# Fitting an antibody to a helical face of IFT88

A surface that mixes exposed aromatic rings with acidic and basic side chains poses a double problem: a binder must cover the nonpolar patches without stranding the charges beside them. The site on intraflagellar transport protein 88 homolog (IFT88), formed mostly by helices, was such a surface.

Target sequence: MTPHYANPDTESFRYYPSNIDVIEWLGAYYIETQFCEKAIQFFERATLIQPTQVKWQLMVASCYRRSGNYQKALETYKDIHRKFPENVECLRFLVRLCTDMGLNEVQEYATKLKKVEKMKEIREQVNHFAFKKLFPSLLKPFCVIKHLF

Starting antibody Fv: VH: DVQLQESGPSLVKPSQTLSLTCSVTGDFVFENIWSWIRKFPGNRLEYMGYVGFAGSTIYNPSLKSRISITRDTSKNQYYLDLNSVTTEDTATYYCANDLKGYWGQGTLVTVSA VL: DIVLTQSPATLSVTPGNSVSLSCRASQSVSNILHWYQQKSHESPRLLIKFASELASGIPSRFSGSGSGTDFTLSINSVETEDFGMYFCQQLSPFLSTFGGGTKLEIK

Modelled complex:
Amino acid sequence: MTPHYANPDTESFRYYPSNIDVIEWLGAYYIETQFCEKAIQFFERATLIQPTQVKWQLMVASCYRRSGNYQKALETYKDIHRKFPENVECLRFLVRLCTDMGLNEVQEYATKLKKVEKMKEIREQVNHFAFKKLFPSLLKPFCVIKHLF
Amino acid sequence: DVQLQESGPSLVKPSQTLSLTCSVTGDFVFENIWSWIRKFPGNRLEYMGYVGFAGSTIYNPSLKSRISITRDTSKNQYYLDLNSVTTEDTATYYCANDLKGYWGQGTLVTVSA
Amino acid sequence: DIVLTQSPATLSVTPGNSVSLSCRASQSVSNILHWYQQKSHESPRLLIKFASELASGIPSRFSGSGSGTDFTLSINSVETEDFGMYFCQQLSPFLSTFGGGTKLEIK
């Protein structure tokens, strides 16, 4: 019997399509046991299950970067940025990777990153203001309780 | 290489919230699974829970709904909040990456009136 | 919860002799078990990962064996710097747990 972490046919792998938390943990496990190719398989399958969750695609790029395949990592981050142009983590890694590789594209990504970070700060301030307007009584829980009774 | 450093108060009063920060250098909080572990007087270790790549969390049932583990990937930090503490929560608190086996130096938190 | 039972609780040994420490799990944990050393006022130091893999920077006198429910940490020719507490940890996507520890002390 092979250990489940070394063999994708284990009982844990048989729960793969229906248990996203196990897929996440197994991906991390395969990274730490230096089986990045298997980790990529798990994260790519997670992408099929949750295609709007950019985190899985970012972890594929991470696997390429950790294994020293910087060109493939760069290509993967660029593909992610095309699909998710406001994702801050992707832009941060593009800036870092372009800097480390000495690529002129770093200026473009750094400018985009500043713009996205500013827009997220503005959006968070607006949401906080709107929440206070809609739910001022939540700041005084005893007042809310009184109104309900 | 990878360094984890706990920070926060060393003394907390009963019924308050214990809040700790783990600052990580040499690796990315976004790309790993991060845990909080505590050691009680008498050398008993208790796993408190973890936060994963996606921000999902798994908590020790013994801590019920008192525990919250969160992260801020832009600061490369993650956090522990433990509500409604009692003197039984006095322990040395560690942040850790279990799979890599990296631990912070630990911080003693005393819960006392 | 998976309970890890470490034995003996205390092990007295003369430097130069070899010892084995036991960790027994209440159910199978495959080989996903770490061994740590912890000296007074220090954080745990990883010795063995995944039951048998020697951690980086750890002397080869340390070794780990076992899988499933029965695990052993072996120290060949104990040195004075080896005295302290030893813990096993099972890792799981649901909840990790620790053994109660074995104190290794000078005889």

All structures and outcomes came from computational assessment of the interface, with no experiments. The prefixes H: and L: mark the antibody's heavy and light chains, numbered sequentially along each chain, and unprefixed residues belong to the target.

## Round 1: H:N32E

H:Asn32, in CDR-H1, only grazed Glu32 and Arg66. Its replacement by glutamate scored level with the starting design, which remained the current lead. The new carboxylate formed a salt bridge with Arg66, but H:Lys100 lost its bridge to Glu32 and H:Ser56 its hydrogen bond to Glu24. Gains and losses may have cancelled.

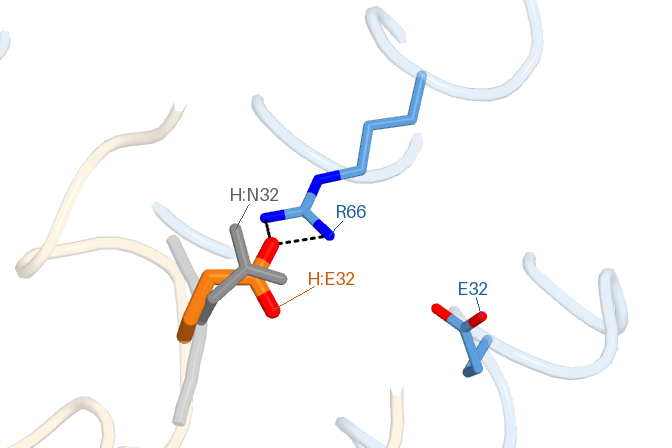
H:N32E beside Glu32 and Arg66, with the old side chain in gray, the new one in orange and target residues in blue. Only one of the repeated predictions is pictured each time, with dashes for its possible hydrogen bonds; the discussion ignores those that don't recur across predictions.

## Round 2: H:T57L

H:Thr57, in CDR-H2, had no lasting contact with the target. The leucine variant scored above the starting design and became the current lead. Leucine made no steady contact either, although H:Tyr50 now packed on Trp25 and H:Leu99 on Tyr29. Any benefit was presumably indirect, since both contacts had also appeared in round 1 without a gain.

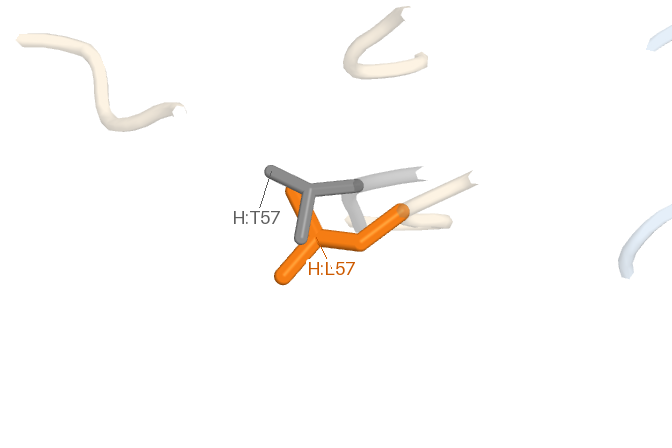
H:T57L, with no target residue near enough to be drawn.

## Round 3: H:F28Y

H:Phe28, in CDR-H1, lay against Phe93 and Arg96. Tyrosine scored alongside the current lead and was not kept. Its ring still met Phe93, while a hydrogen bond replaced the packing on Arg96, apparently an even trade.

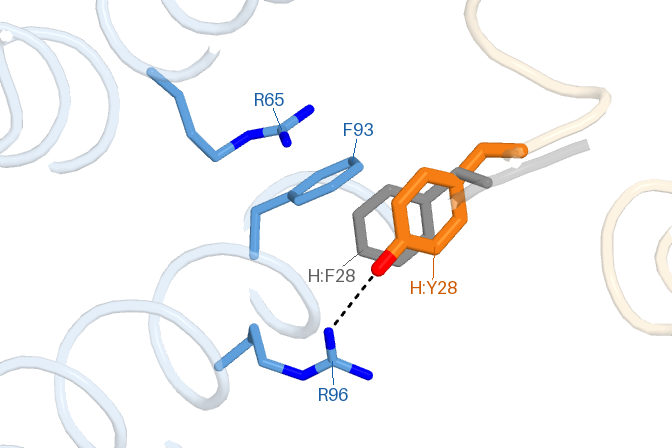
H:F28Y with Arg65, Phe93 and Arg96.

## Round 4: L:P93L

L:Pro93, in CDR-L3, rested on Trp25. With leucine there, the design scored far below the current lead. The new side chain touched Ala6 instead, and the H:Tyr50–Trp25 and H:Leu99–Tyr29 contacts disappeared. Leucine was probably too bulky for proline's place against the indole ring.

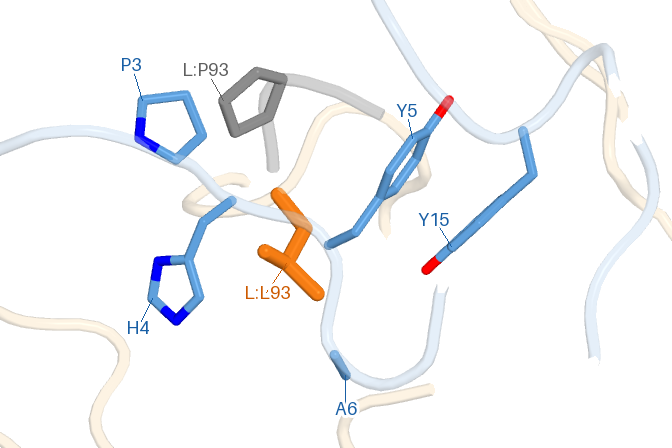
L:P93L near Pro3, His4, Tyr5, Ala6 and Tyr15, with the old binder superimposed on the new pose.

## Round 5: H:E31L

H:Glu31, in CDR-H1, formed salt bridges with Arg65 and Arg66, a hydrogen bond with Ser62 and a backbone hydrogen bond with Arg66. It also packed on Met59 and Phe93. The leucine replacement scored below the current lead. It preserved the packing but none of the polar bonds, suggesting that the carboxylate supplied much of this position's value.

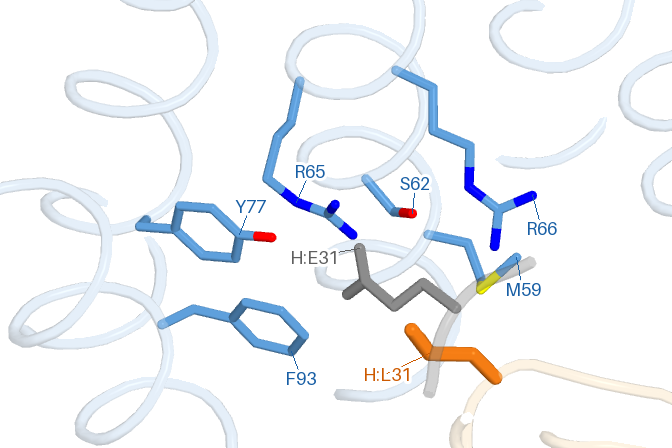
H:E31L among Met59, Ser62, Arg65, Arg66 and Phe93.

## Round 6: L:P93T

Threonine was next to replace the CDR-L3 proline that rested on Trp25. The result scored below the current lead. The antibody shifted, L:Thr93 found no stable contact, and H:Leu99 left Tyr29. A branched, polar side chain seemed a poor partner for the flat indole face.

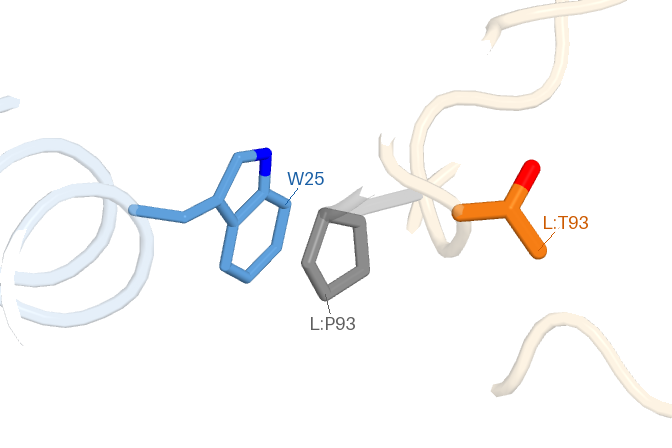
L:P93T beside Trp25.

## Round 7: H:E31W

Tryptophan replaced H:Glu31, the partner of Ser62, Arg65 and Arg66. This design scored below the current lead. The large ring packed on Leu58, Met59, Ser62 and Phe93, but the glutamate's polar bonds were gone and H:Phe28 lost Phe93. As with leucine, nonpolar contact apparently could not compensate for the missing charge.

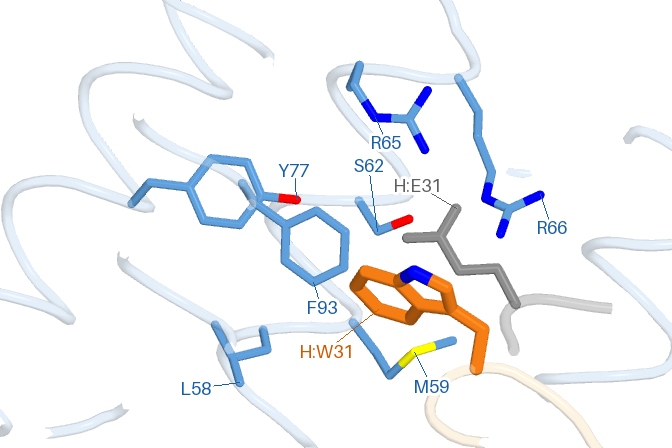
H:E31W with Leu58, Met59, Ser62, Arg65, Arg66 and Phe93.

## Round 8: H:F30D/L:N31K/L:S92T/L:F94G

In CDR-H1, H:Phe30 packed on Lys55, Leu58, Glu89 and Phe93. L:Asn31 in CDR-L1 brushed Tyr29, while in CDR-L3, L:Ser92 brushed Trp25 and L:Phe94 packed on Val22. Together, the four replacements scored above the current lead, and all were carried forward.

In a shifted pose, H:Asp30 made a backbone hydrogen bond to Lys55, although it sat near the like-charged Glu89. L:Lys31 formed a salt bridge with Asp9, L:Thr92 still only brushed Trp25, and L:Gly94 had no steady contact. The new polar bonds or the repositioning may have helped, but no single replacement could be credited.

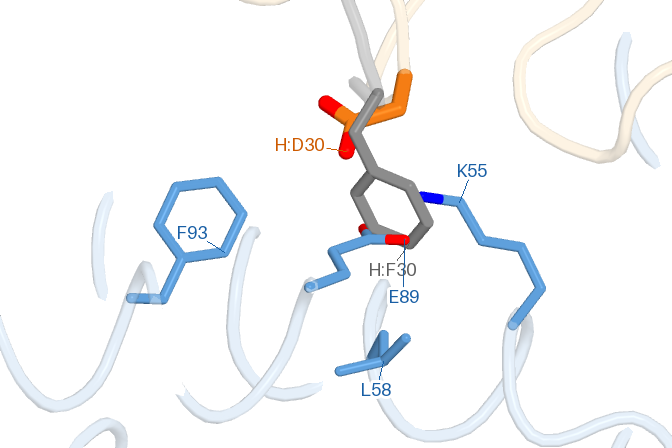
H:F30D with Lys55, Leu58, Glu89 and Phe93.

## Round 9: L:T92S

L:Thr92, at the fringe of Trp25, was returned to serine. The reversion scored on a par with the current lead, so threonine stayed. Serine made equally faint contact, suggesting that threonine's methyl group had added little in round 8.

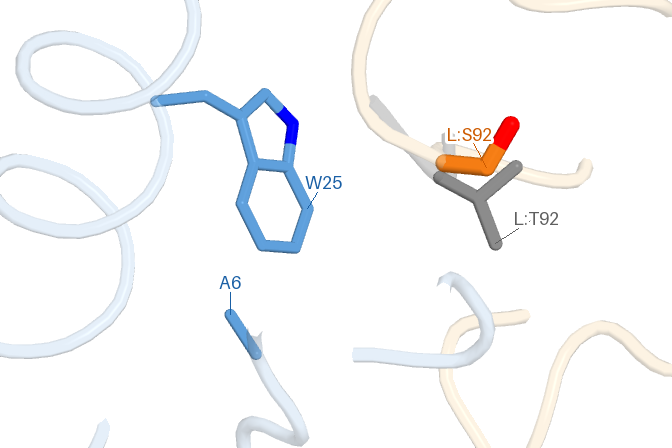
L:T92S near Ala6 and Trp25.

## Round 10: L:I32L

L:Ile32, in CDR-L1, packed against Pro8, Trp25 and Tyr29. Its isomer leucine scored neither above nor below the current lead and was set aside. It reached the same residues, so the position of the branch seemed unimportant. Elsewhere, H:Asp30 gained a salt bridge to Lys55 without evident benefit.

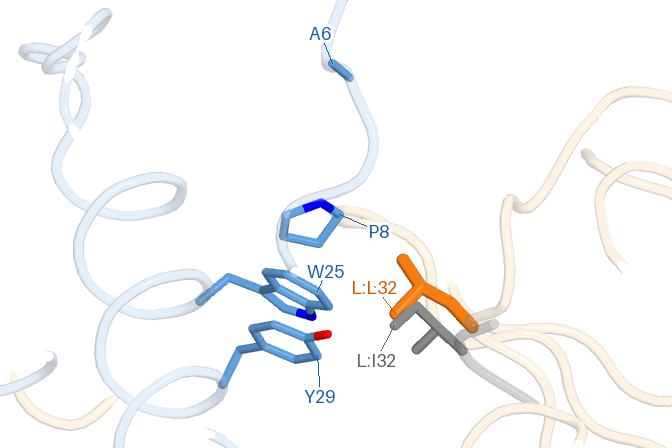
L:I32L with Ala6, Pro8, Trp25 and Tyr29.

## Round 11: H:A54P

H:Ala54, in CDR-H2, hydrogen-bonded through its backbone to Glu24 and packed against Glu24, Lys55 and Trp56. Proline scored far below the current lead. No reliable binding arrangement was predicted, so its contacts could not be interpreted. Proline lacks an amide hydrogen and restricts the backbone, and either property could have disrupted the loop's hold on Glu24.

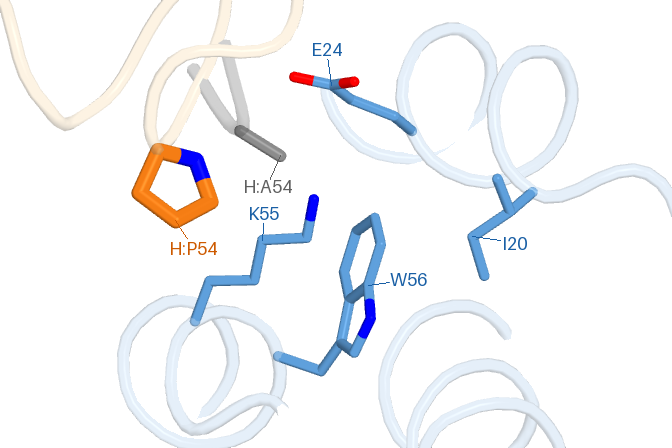
H:A54P near Ile20, Glu24, Lys55 and Trp56.

## Round 12: H:D27E/H:G52L/L:K31R/L:P93A

H:Asp27 in CDR-H1 formed a salt bridge with Arg66, and H:Gly52 in CDR-H2 grazed Glu24. L:Lys31 paired with Asp9, and L:Pro93 lay on Trp25. The combined replacements scored below the current lead.

H:Glu27 kept its bridge, H:Leu52 packed on Glu24 and Trp25, and L:Ala93 touched Ala6 and Trp25. However, L:Arg31 did not hold Asp9, and H:Gly55 lost a backbone hydrogen bond to Glu24. Crowding in CDR-H2 or the lost ion pair might have been responsible, but the effects could not be separated.

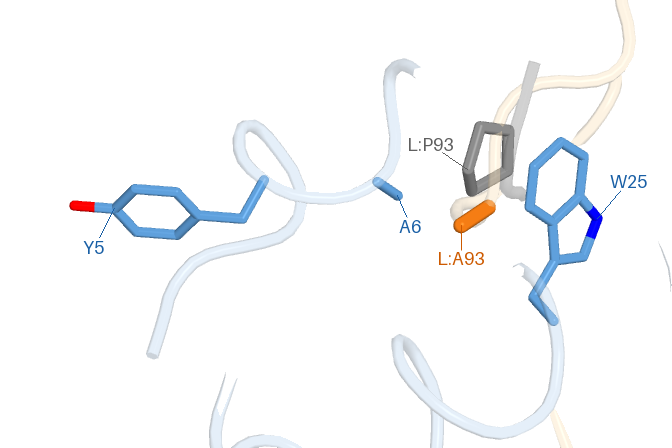
L:P93A with Tyr5, Ala6 and Trp25.

## Round 13: H:D98S

H:Asp98, in CDR-H3, made no persistent contact with the target. Serine scored above the current lead, and this design took its place. H:Ser98 also stayed clear of the target. Its neighbor H:Leu99 gained packing on Tyr29, while backbone hydrogen bonds from H:Glu31 to Arg66 and H:Gly55 to Glu24 were lost. These contacts did not explain the gain, though removing a charge may have helped the loop settle.

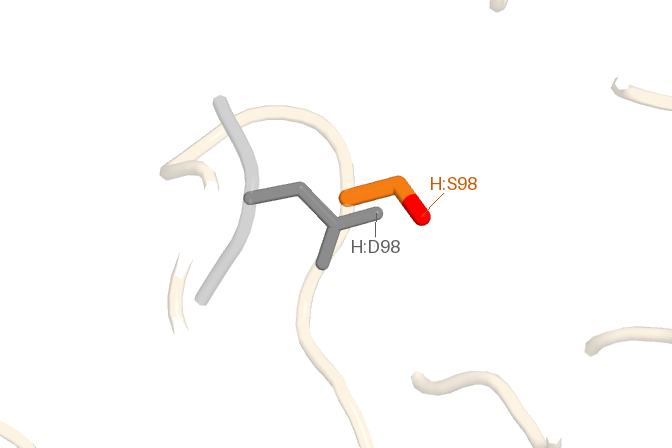
H:D98S, with no target residue close enough to appear.

## Round 14: H:F28W/H:D30S/L:I32F/L:F50V

H:Phe28 packed on Phe93 and Arg96, and H:Asp30 bonded through its backbone to Lys55 while lying near Glu89. L:Ile32 touched Trp25 and Tyr29, and L:Phe50 in CDR-L2 covered Tyr29, Glu32 and Thr33. The set scored level with the current lead and was not adopted.

The pose moved, but both new aromatic residues kept their predecessors' partners. H:Ser30 retained the backbone bond without the like-charge pairing. L:Val50 only skimmed Tyr29, and the framework residue L:Lys49 lost its salt bridge to Glu32. Opposing effects may have balanced out.

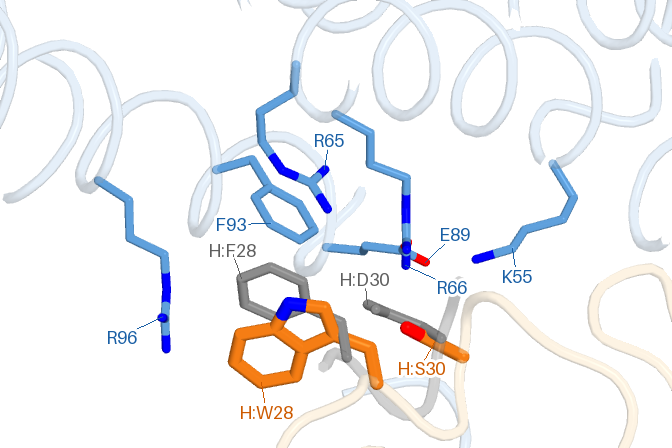
H:F28W/H:D30S with Lys55, Arg65, Arg66, Glu89, Phe93 and Arg96.

## Round 15: L:I32W

Tryptophan replaced L:Ile32 against Trp25 and Tyr29. The variant scored about even with the current lead, which stood. The larger ring also reached Leu26, but the antibody shifted and the L:Lys49–Glu32 bridge broke. This position appeared to accept varied hydrophobic side chains without rewarding size.

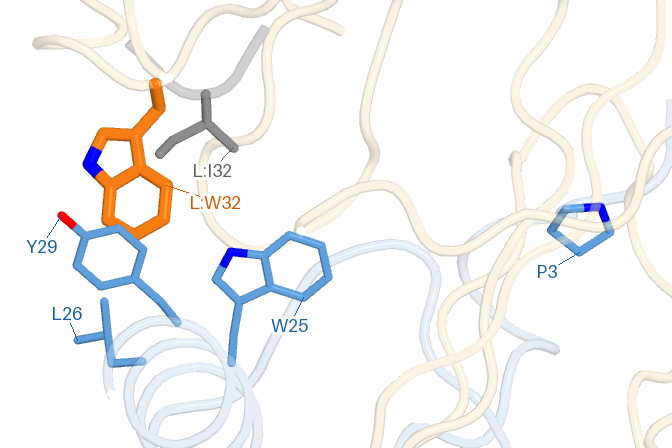
L:I32W with Pro3, Trp25, Leu26 and Tyr29.

## Round 16: L:P93A

L:Pro93, now touching Val22 and Trp25, was replaced by alanine alone. The design scored much like the current lead, and proline was retained. Alanine kept both contacts, although the pose shifted and H:Phe28 left Arg96. Taken with leucine and threonine in an earlier lead, this suggested that the position needed a small nonpolar residue more than proline's ring itself.

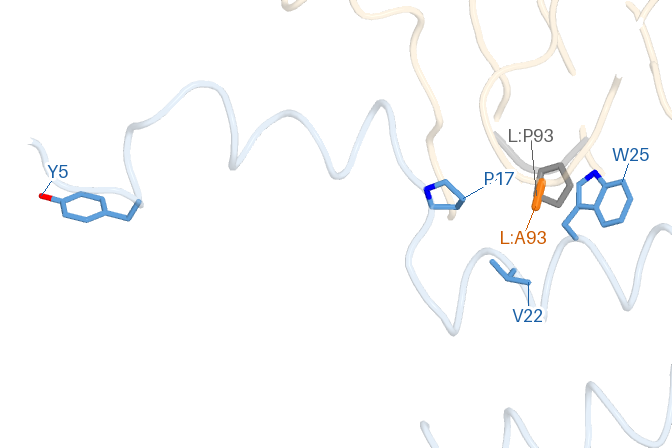
L:P93A with Tyr5, Pro17, Val22 and Trp25.

## The final design

The best design was the lead from round 13, carrying H:F30D/H:T57L/H:D98S/L:N31K/L:S92T/L:F94G. It scored far above the starting antibody, and its interface was predicted with confidence.

Final sequences: VH: DVQLQESGPSLVKPSQTLSLTCSVTGDFVDENIWSWIRKFPGNRLEYMGYVGFAGSLIYNPSLKSRISITRDTSKNQYYLDLNSVTTEDTATYYCANSLKGYWGQGTLVTVSA VL: DIVLTQSPATLSVTPGNSVSLSCRASQSVSKILHWYQQKSHESPRLLIKFASELASGIPSRFSGSGSGTDFTLSINSVETEDFGMYFCQQLTPGLSTFGGGTKLEIK

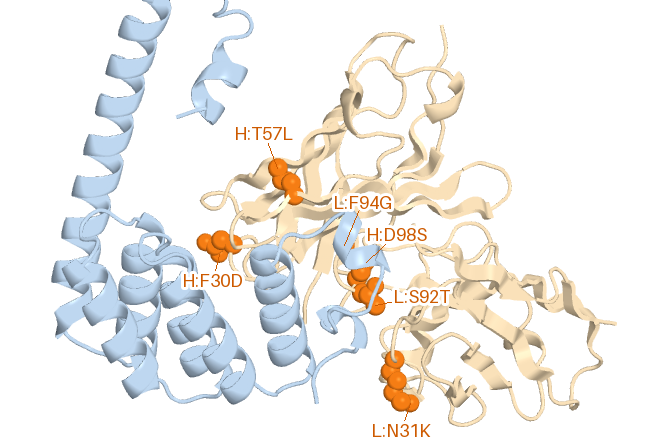
The final complex, with the target in pale blue, the binder in pale orange and side chains that differ from the start as orange spheres.

## What the target asks of a binder

The predictions favored a carboxylate at H:31, facing Ser62, Arg65 and Arg66, with H:Asp27 also pairing with Arg66. Glu24 was held by H:Ser56 and the backbone of H:Phe53 and H:Ala54, while H:Lys100 and L:Lys49 complemented Glu32.

The modelled nonpolar contacts centered on Trp25 and Tyr29, covered between them by H:Ile33, H:Leu99, L:Ile32, L:Phe50 and L:Pro93. Proline or alanine suited L:93, whereas L:32 tolerated hydrophobic residues of different sizes. Aromatic rings served at H:28, against Phe93, and at H:53, against Phe43, Trp56 and Met59. Away from direct contact, leucine was favored at H:57 and serine at H:98.

The predictions argued against trading the H:31 charge for hydrophobic bulk, placing proline at H:54, or putting a larger or polar side chain at L:93.